The target is UPF0215 protein NEQ431 from Nanoarchaeum equitans.

Target sequence: MKKFARFIGIDDGYFVRNVHKKTKLIGAITKHTILDGVLSREITIDGDDVSEKIIDMIKNSNHYYQIRGIILYGITFAGFNIADVELIYKNLGLPIIIVMERPPKDIFYKAIEKYKPNGIELIKKAGPIYKTKTPFGYTYYQVYGIDKDTASNIINNLAIVSKIPEPARVAHMIARGVTKGDSSKPRAGGDSNPGPAG

Starting antibody Fv, with heavy (HC) and light (LC) chains each numbered sequentially: VH: QVQLQESGPGLVKPSETLSLTCTVSGGSISDYYVHWVRQAPGKGLEWLGVIYYSGSTDYNTPFTSRLTISVDTSKNQFSLKLSSVTAADTAVYYCARDEYTVTYGSGYTYEGYFDYWGQGTLVTVSS VL: EIVLTQSPDFQSVTPKEKVTITCRASQSIDSYIHWYQQKPDQSPKLLIKYASESFSGIPSRFSGSGSGTDFTLTINSLEAEDAATYYCQQSDSWPYTFGQGTKLEIK

Here is the predicted structure of the unmutated complex.
């Protein structure tokens, strides 16, 4: 990976179902591992707008032509707002890497079937899940518009403090900080997102 | 600190309904999933079901026709009702916390382990 | 439903020895296994989450390993207070299931 390559990491913010209708979508642009920009949009909890918001956020940024790839923190955002990697790739021409700490459970697929059945096809578009060893453990990932070995190298070059690459890790921290007030608040006795919408 | 406490009658007659309450203190119940687990005397642990913040439930297959789990957010309480009980339902009943988190995950962020358990309450099904 | 089979069912052990307890899943569950300790008349206590991650405050003599279908809880240099029943639990699929338990007694 080039020292000057820019990536955008994407994650969503804190929310409580049946209280909030929307939450933040954060894009963290890094030049290698150094934060270079932050983008934000709002997305609908359990809605269908995350793909369009990702496209809009990136296409209208000053960094669009310098960004070499998109790193999504999971395929779901704000609950069951599911990214359409095919649509995103078609509109932006940028490779997509989806990163996860762990592979999805059977429970996740069952919940999609029950609560968001039109999302099954979107999950299928993301292809098989691969794993790569980092100094911090195994990172699980899917790819669109890039081969798995190139994606593995990108993950390893950008995972400097955890097995999650810096763009996605920083996006996560910013998203929680701006919606919850503190990205590091203890879970015990604090606010957490409720379960899937019924 | 979060605490869970089970309460309810310790003796239930066969064919009647077992009814228990789990009271949560030290946190908001909108932040957690509560599961029910039971343990027959001298036996292992058996998962019964879970209730989500939304009020939706998932039950262990043998109990789908007899089990109702509910939540009363105004009282920070979860309830379990098991109908048509027999001696086989004699057990210590636990409520247990599973935290929903949006940290690093597949976007479906159940922890899947029980970090806090109630003390348990023995329910005996006997005539 | 995923069946978890623990081995052994029972073991009498000498303090300071290494103890190994196994848990085998009837199908792959990746790393979605958790280990609990239960002392008589007490609620279960979480020891290990996600196969190998030590829960906060758990003594370092407890460790876990494995992925897929075969998992191990290890107690290095057993102490008298470790006499208890140990359970594995999977969280990959509904219903959550527990192993049948492994009872450890001291000498």
């Amino acid at each position: 990976m080039k020292k000057f390559a820019r990536f955008i990491g994407i994650d969503d913010g804190y929310f409580v179902r049946n209280v909030h209708k929307k939450t933040k979508l954060i894009g963290a642009i890094t030049k290698h591992t150094i934060l270079d920009g932050v983008l934000s949009r709002e997305i609908t909890i359990d809605g269908d707008d995350v793909s369009e918001k990702i496209i809009d956020m990136i296409k209208n940024s000053n960094h669009y032509y310098q960004i070499r790839g998109i790193i999504l923190y999971g395929i779901t955002f704000a609950g069951f707002n599911i990214a359409d990697v095919e649509l995103i790739y078609k509109n932006l021409g940028l490779p997509i890497i989806i990163v996860m700490e762990r592979p999805p459970k059977d429970i996740f697929y069952k919940a999609i079937e029950k609560y968001k059945p039109n999302g099954i096809e979107l999950i299928k578009k993301a292809g098989p899940i691969y794993k790569t060893k980092t100094p911090f453990g195994y990172t699980y990932y899917q790819v669109y518009g890039i081969d798995k070995d190139t994606a593995s190298n990108i993950i390893n070059n950008l995972a400097i403090v955890s097995k999650i690459p810096e763009p996605a890790r920083v996006a996560h921290m910013i998203a929680r900080g701006v919606t919850k007030g503190d990205s590091s608040k203890p879970r015990a006795g604090g606010d957490s997102n409720p379960g899937p919408a019924g | 600190q979060v605490q869970l406490q089970e309460s309810g009658p310790g003796l239930v007659k066969p064919s009647e309904t077992l009814s228990l309450t789990c009271t949560v203190s030290g946190g908001s119940i909108s932040d957690y999933y509560v599961h029910w687990v039971r343990q027959a005397p001298g036996k292992g642990l058996e998962w019964l079901g879970v209730i989500y913040y939304s009020g939706s439930t998932d039950y262990n297959t043998p109990f789908t026709s007899r089990l109702t789990i509910s939540v009363d957010t105004s009282k920070n309480q979860f309830s379990l009702k098991l109908s048509s009980v027999t001696a086989a339902d004699t057990a210590v009943y636990y409520c247990a916390r599973d935290e929903y988190t949006v940290t690093y995950g597949s976007g479906y962020t159940y922890e899947g382990y029980f970090d806090y358990w109630g003390q348990g309450t023995l329910v005996t099904v006997s005539s | 439903e995923i069946v978890l089979t623990q081995s052994p069912d029972f073991q009498s052990v000498t303090p300071k020895e290494k103890v190994t307890i196994t848990c085998r899943a009837s199908q792959s569950i990746d790393s979605y296994i958790h280990w609990y300790q239960q002392k008589p008349d007490q609620s279960p206590k979480l020891l290990i989450k996600y196969a190998s991650e030590s829960f906060s405050g758990i003594p370092s003599r407890f460790s876990g390993s494995g992925s897929g279908t075969d998992f191990t809880l290890t107690i290095n240099s057993l102490e008298a207070e470790d006499a208890a029943t140990y359970y594995c639990q999977q969280s990959d699929s509904w219903p959550y299931t527990f192993g049948q338990g492994t009872k450890l007694e001291i000498k």

Every structure here, and every gain, loss or tie, is estimated by computation rather than measured.

## Trial 1: HC 107, LC 30

With HC p.Gly107Asp / LC p.Asp30Gly, predicted binding is far weaker, so the starting design remains the baseline. There, HC Gly107 in CDR-H3 hydrogen-bonds through its backbone to target Thr76, and LC Asp30 rests against target Pro103. The variant cannot be placed reliably. Aspartate may crowd a spot suited to glycine, but the swaps are not tested separately.

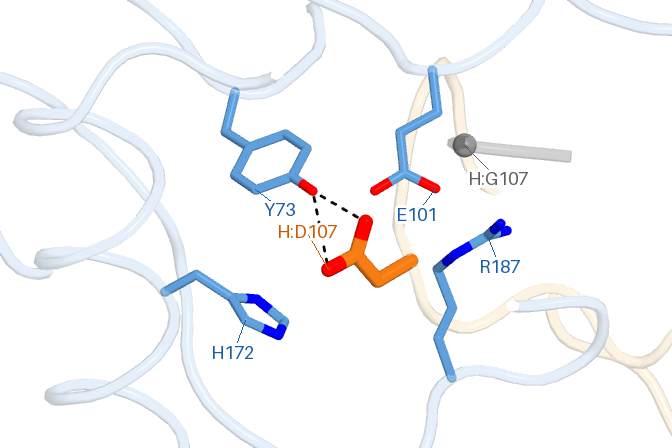
HC p.Gly107Asp near target Tyr73, Glu101, His172 and Arg187, with the old binder overlaid on the new pose (old side chain gray, new orange, target blue). In every panel, a dashed line is a polar contact in that particular model; the text follows the consensus of the predictions, so the two can differ.

## Trial 2: HC 50 and 58, LC 30

HC p.Val50Tyr / HC p.Asp58Asn / LC p.Asp30Gly ranks far lower and is dropped. In the baseline, HC Val50 has no lasting target contact, HC Asp58 grazes target Lys114, and LC Asp30 meets target Pro103. No dependable model of the new complex emerges, so contacts cannot explain the loss.

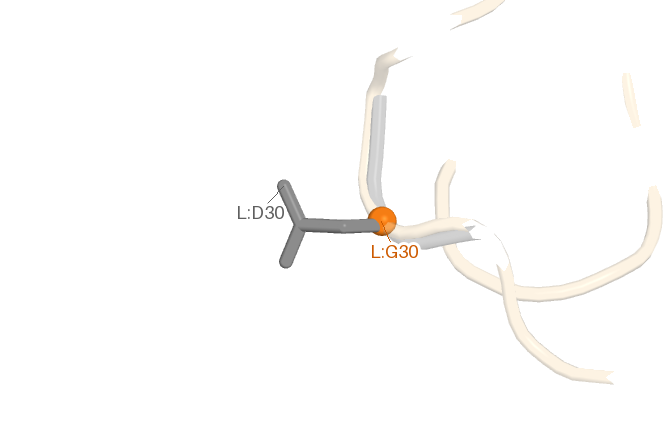
LC p.Asp30Gly, with the old binder overlaid on the new pose and no target residue close enough to draw.

## Trial 3: HC 100 and 102

HC p.Tyr100Glu / HC p.Val102Arg is predicted to boost binding and becomes the baseline. Where valine only skims the target, HC Arg102 forms a salt bridge with target Asp11, lies against target Tyr73 and hydrogen-bonds to its backbone. HC Glu100 gives up the tyrosine's contact with target Gly195. As the binder resettles, HC Tyr104 leaves target Tyr73, Glu101 and His172 for Ile75 and Thr76. A long cation reaching an acidic site plausibly helps, although neither swap is isolated.

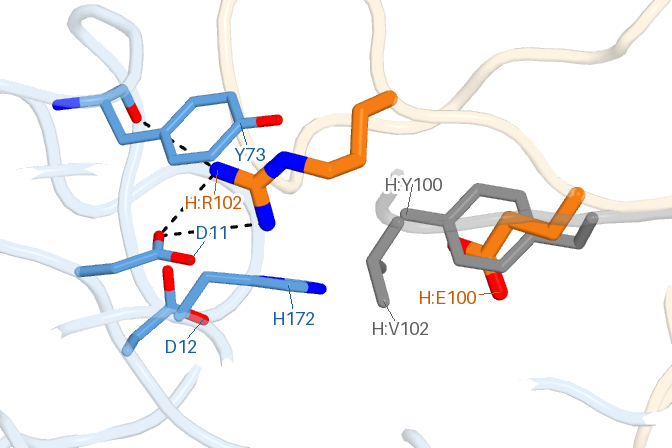
HC p.Tyr100Glu / HC p.Val102Arg, overlaid on the new pose, with target Asp11, Asp12, Tyr73 and His172.

## Trial 4: HC 108 and 110

Predicted binding is essentially unchanged by HC p.Tyr108Trp / HC p.Tyr110Phe, and the baseline stands. HC Trp108 still touches target Arg17 and Phe80 but loses the tyrosine's hydrogen bond to Arg17. HC Phe110 keeps the backbone bond to target Lys105 while slipping off target Ile107. Both positions appear to tolerate another aromatic ring.

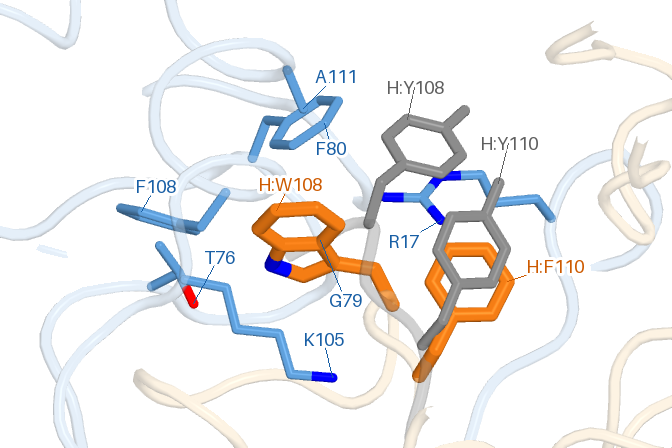
HC p.Tyr108Trp / HC p.Tyr110Phe among target residues including Arg17, Phe80, Lys105 and Phe108.

## Trial 5: HC 100, LC 30

HC p.Glu100Ser / LC p.Asp30Gly ranks about level with the baseline and is not kept. Unlike the disengaged glutamate, HC Ser100 hydrogen-bonds to the target backbone at Arg187 and Ala188. However, the binder moves and HC Tyr104 loses its bond to target Thr76, perhaps offsetting that gain. LC Gly30 sacrifices only a faint touch on target Pro103, hinting that the HC swaps drove the losses in trials 1 and 2.

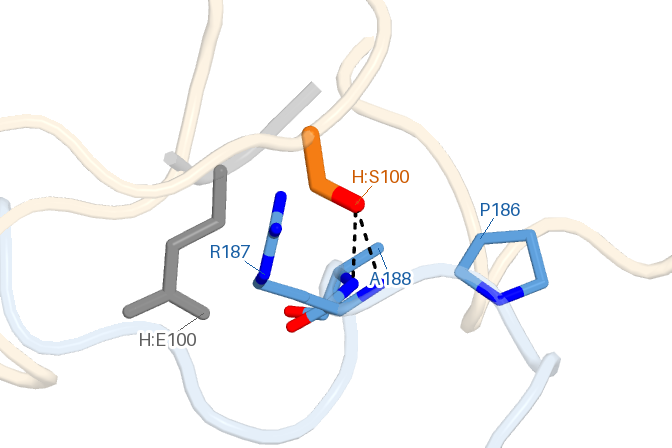
HC p.Glu100Ser beside target Pro186, Arg187 and Ala188.

## Trial 6: HC 102, 108 and 109

HC p.Arg102Lys / HC p.Tyr108Trp / HC p.Thr109Ile is predicted to diminish binding and is discarded. HC Lys102 pairs with target Asp11 and Asp12 but lacks arginine's bond to the target Tyr73 backbone. HC Trp108 trades its hydrogen bond to target Arg17 for contact with Gly79 and Ala111, and HC Ile109 newly reaches target Phe108. Meanwhile, HC Ser106 loses hydrogen bonds to target Asp12 and Thr76. The added packing may not repay the lost bonds.

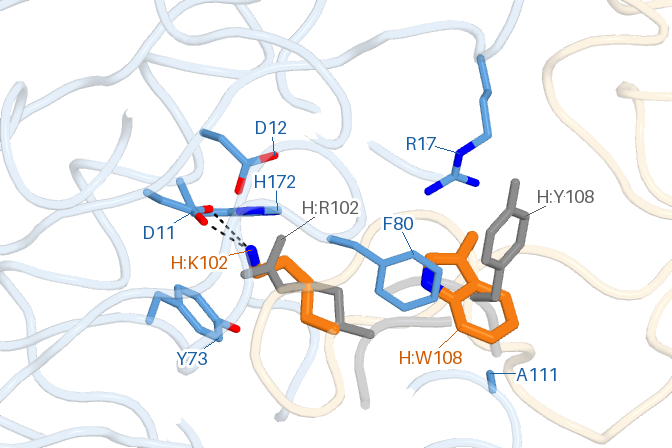
HC p.Arg102Lys / HC p.Tyr108Trp among target residues including Asp11, Asp12, Arg17 and Phe80.

## Trial 7: HC 108, LC 92

Predicted binding is slightly stronger with HC p.Tyr108Trp / LC p.Asp92Asn, and both swaps join the baseline. HC Trp108 leaves target Arg17 and spans target Phe80, Ala111 and Tyr115, a largely nonpolar patch that may suit the broader ring. LC Asn92 preserves the aspartate's hydrogen bonds to the target backbone at Asp106 and Ile107. Removing a negative charge beside target Asp106 could also contribute.

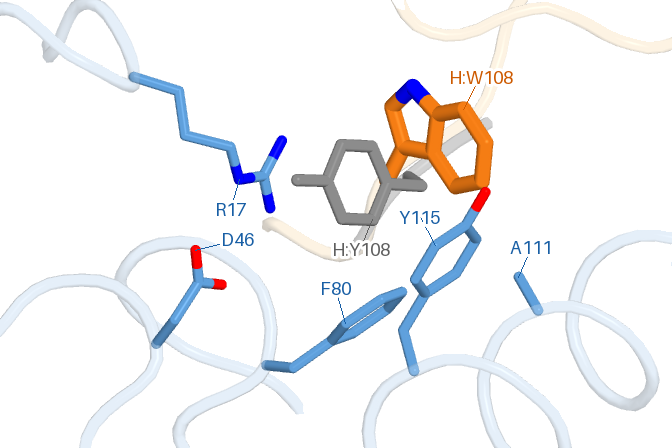
HC p.Tyr108Trp with target Arg17, Asp46, Phe80, Ala111 and Tyr115.

## Trial 8: HC 56, 100, 102 and 103

HC p.Ser56Asp / HC p.Glu100Thr / HC p.Arg102Lys / HC p.Thr103Glu roughly ties with the baseline, which stays. HC Asp56 turns a marginal contact with target Tyr115 into a hydrogen bond, while HC Thr100 remains disengaged. HC Lys102 abandons target Asp11 for Phe15. HC Glu103 leaves target Pro104 and bonds through its backbone to target Tyr73, close to the like-charged target Glu101. The repositioned HC framework picks up target Pro196 and Ala197, possibly compensating.

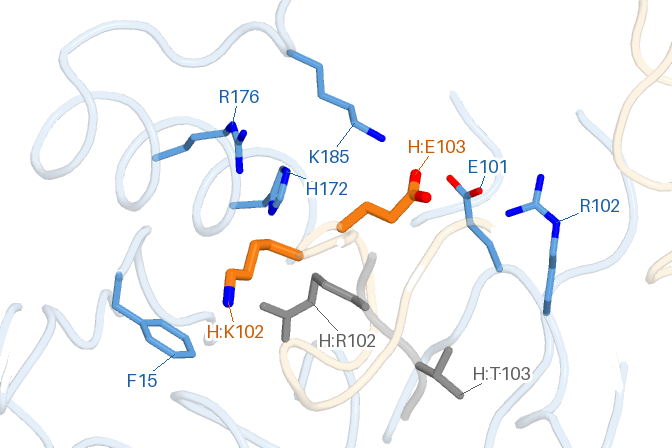
HC p.Arg102Lys / HC p.Thr103Glu, overlaid on the new pose, near target residues including Phe15, Glu101 and His172.

## Trial 9: HC 50 and 54

The design carrying HC p.Val50Tyr / HC p.Ser54Thr ranks lower and is set aside. HC Tyr50 gains a hydrogen bond to the target Pro194 backbone, and HC Thr54 meets target Val16, whereas serine only brushed target Asn18. These contacts belong to a different binding arrangement. Together with trial 2, this suggests that bulk at HC 50 disturbs the fit.

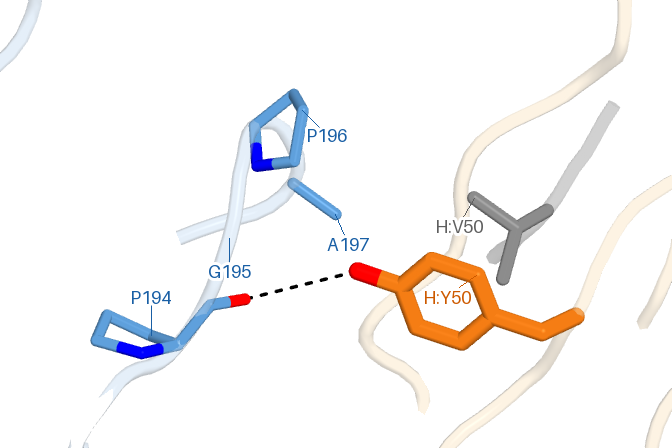
HC p.Val50Tyr beside target Pro194, Gly195, Pro196 and Ala197.

## Trial 10: HC 103 and 109

HC p.Thr103Glu / HC p.Thr109Ile leaves predicted binding slightly weaker, so the baseline holds. HC Glu103 retains target Pro104 and adds hydrogen bonds to target Thr76 and Lys105. HC Ile109 settles against target Ile107 and Phe108, where threonine hardly reached the target. The cost may lie nearby, as HC Arg102 loses target Tyr73 and HC Trp108 loses target Phe80.

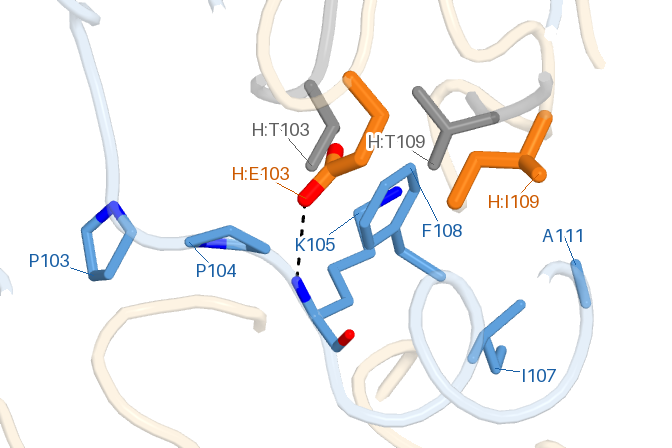
HC p.Thr103Glu / HC p.Thr109Ile among target residues including Pro104, Lys105, Ile107 and Phe108.

## Trial 11: HC 102, 103 and 109

HC p.Arg102Lys / HC p.Thr103Glu / HC p.Thr109Ile ranks slightly lower and is not adopted. HC Lys102 bridges target Asp11 and Asp12, HC Glu103 moves from target Pro104 to pair with Lys105, and HC Ile109 contacts target Lys105 and Phe108. Hydrogen bonds to target Tyr73 and Ile75 disappear, as does the contact of HC Trp108 with target Tyr115. The resemblance to trial 10 suggests that lysine itself changes little here.

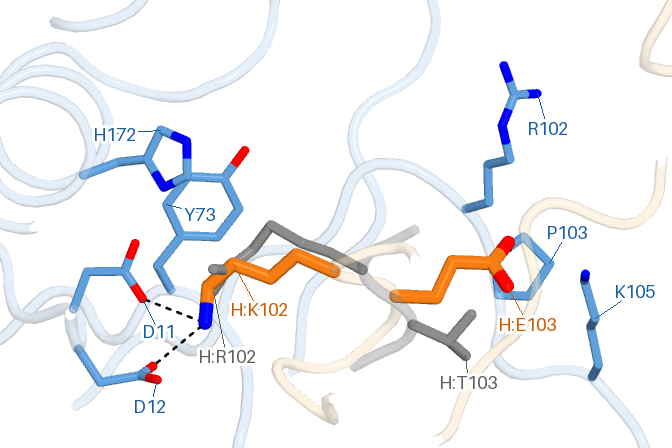
HC p.Arg102Lys / HC p.Thr103Glu among target residues including Asp11, Asp12, Tyr73 and Lys105.

## Trial 12: HC 56 and 110

HC p.Ser56Asp / HC p.Tyr110Phe is predicted to boost binding slightly, giving a new baseline. HC Asp56 sits more fully against target Tyr115 than serine does. HC Phe110 keeps its backbone bond to target Lys105 and adds nonpolar contact with target Ile107. Elsewhere, HC Ser106 gains a backbone bond to target Gly79. Each swap has already appeared in a tie, so the benefit may depend on context.

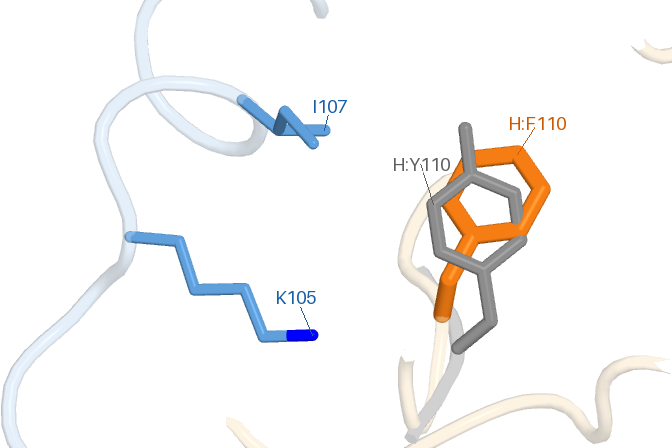
HC p.Tyr110Phe with target Lys105 and Ile107.

## Trial 13: HC 102 and 106

Predicted binding is weaker after HC p.Arg102Tyr / HC p.Ser106Gly, and neither swap is retained. Uncharged HC Tyr102 loses the salt bridge to target Asp11 and turns toward target Tyr14 and Phe15. HC Gly106 gives up serine's contact with target Phe15 but adds backbone bonds to target Thr76 and Ala78. HC Asp31 also parts from target Tyr14 and Lys180. Lost charge pairing is a plausible cause.

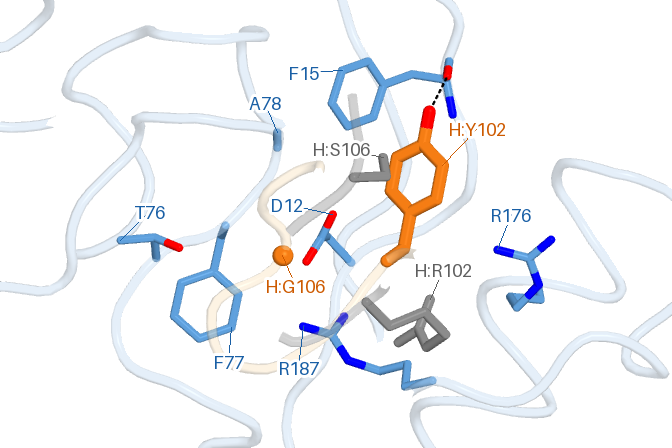
HC p.Arg102Tyr / HC p.Ser106Gly, overlaid on the new pose, near target residues including Phe15, Thr76, Ala78 and Arg187.

## Trial 14: HC 54 and 58

HC p.Ser54Thr / HC p.Asp58Glu makes little difference to predicted binding, leaving the baseline in place. HC Thr54 exchanges a glancing contact with target Asn18 for a hydrogen bond to target Tyr115, and HC Glu58 preserves the salt bridge with target Lys114. The binder's movement costs CDR-H1 its contacts with target Tyr14, Val16 and Lys180, which may cancel the gain.

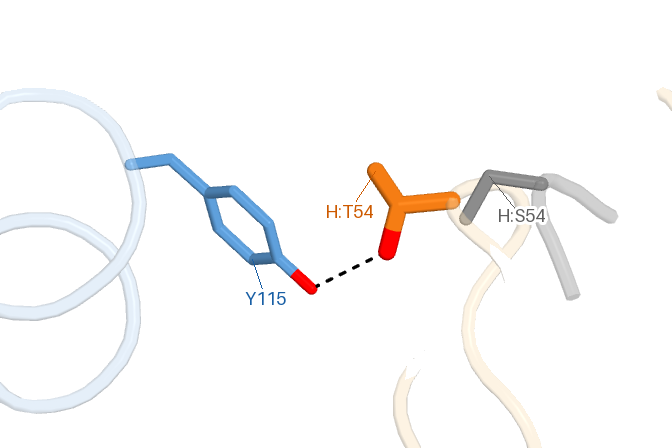
HC p.Ser54Thr, overlaid on the new pose, beside target Tyr115.

## The resulting design

The best design comes from trial 12 and ranks far higher than the start, with a confidently modelled interface. It carries HC p.Ser56Asp / HC p.Tyr100Glu / HC p.Val102Arg / HC p.Tyr108Trp / HC p.Tyr110Phe / LC p.Asp92Asn.

Final sequence: VH: QVQLQESGPGLVKPSETLSLTCTVSGGSISDYYVHWVRQAPGKGLEWLGVIYYSGDTDYNTPFTSRLTISVDTSKNQFSLKLSSVTAADTAVYYCARDEETRTYGSGWTFEGYFDYWGQGTLVTVSS VL: EIVLTQSPDFQSVTPKEKVTITCRASQSIDSYIHWYQQKPDQSPKLLIKYASESFSGIPSRFSGSGSGTDFTLTINSLEAEDAATYYCQQSNSWPYTFGQGTKLEIK

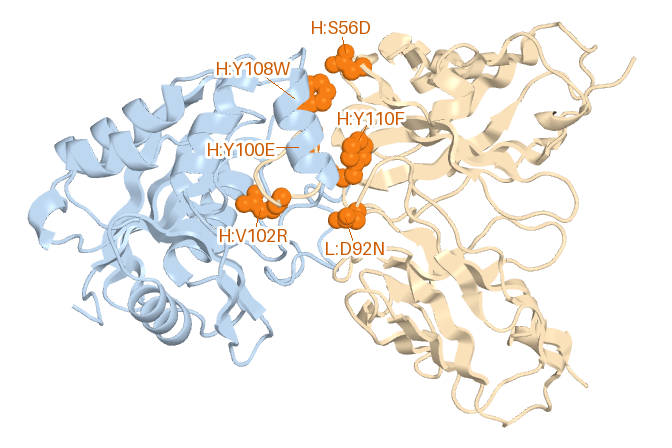
The whole final complex, with the target pale blue, the binder pale orange and side chains that differ from the start as orange spheres.

The predictions favor an interface centered on CDR-H3. HC 102 suits a long cation, preferably arginine, near target Asp11 and Tyr73. Aromatic rings cover the nonpolar patches: HC Tyr104 against target Ile75, Met100, Pro104 and Phe108, HC Trp108 against target Phe80 and Tyr115, and HC Phe110 against target Ile107. The loop's backbone bonds to target Thr76, Gly79 and Lys105.

Around this core, the favored design sets acidic HC Asp31, HC Asp58 and LC Glu53 opposite target Lys180, Lys114 and Arg102, respectively. LC Tyr32 and Tyr50 also contact that arginine, while LC Asn92, Trp94 and Tyr96 engage the target's Asp106–Ile107 segment.

The predictions disfavor combinations containing aspartate at HC 107, tyrosine at HC 50 or HC 102, or isoleucine at HC 109, though none is tested alone. They also give little reward for new contacts that displace established ones.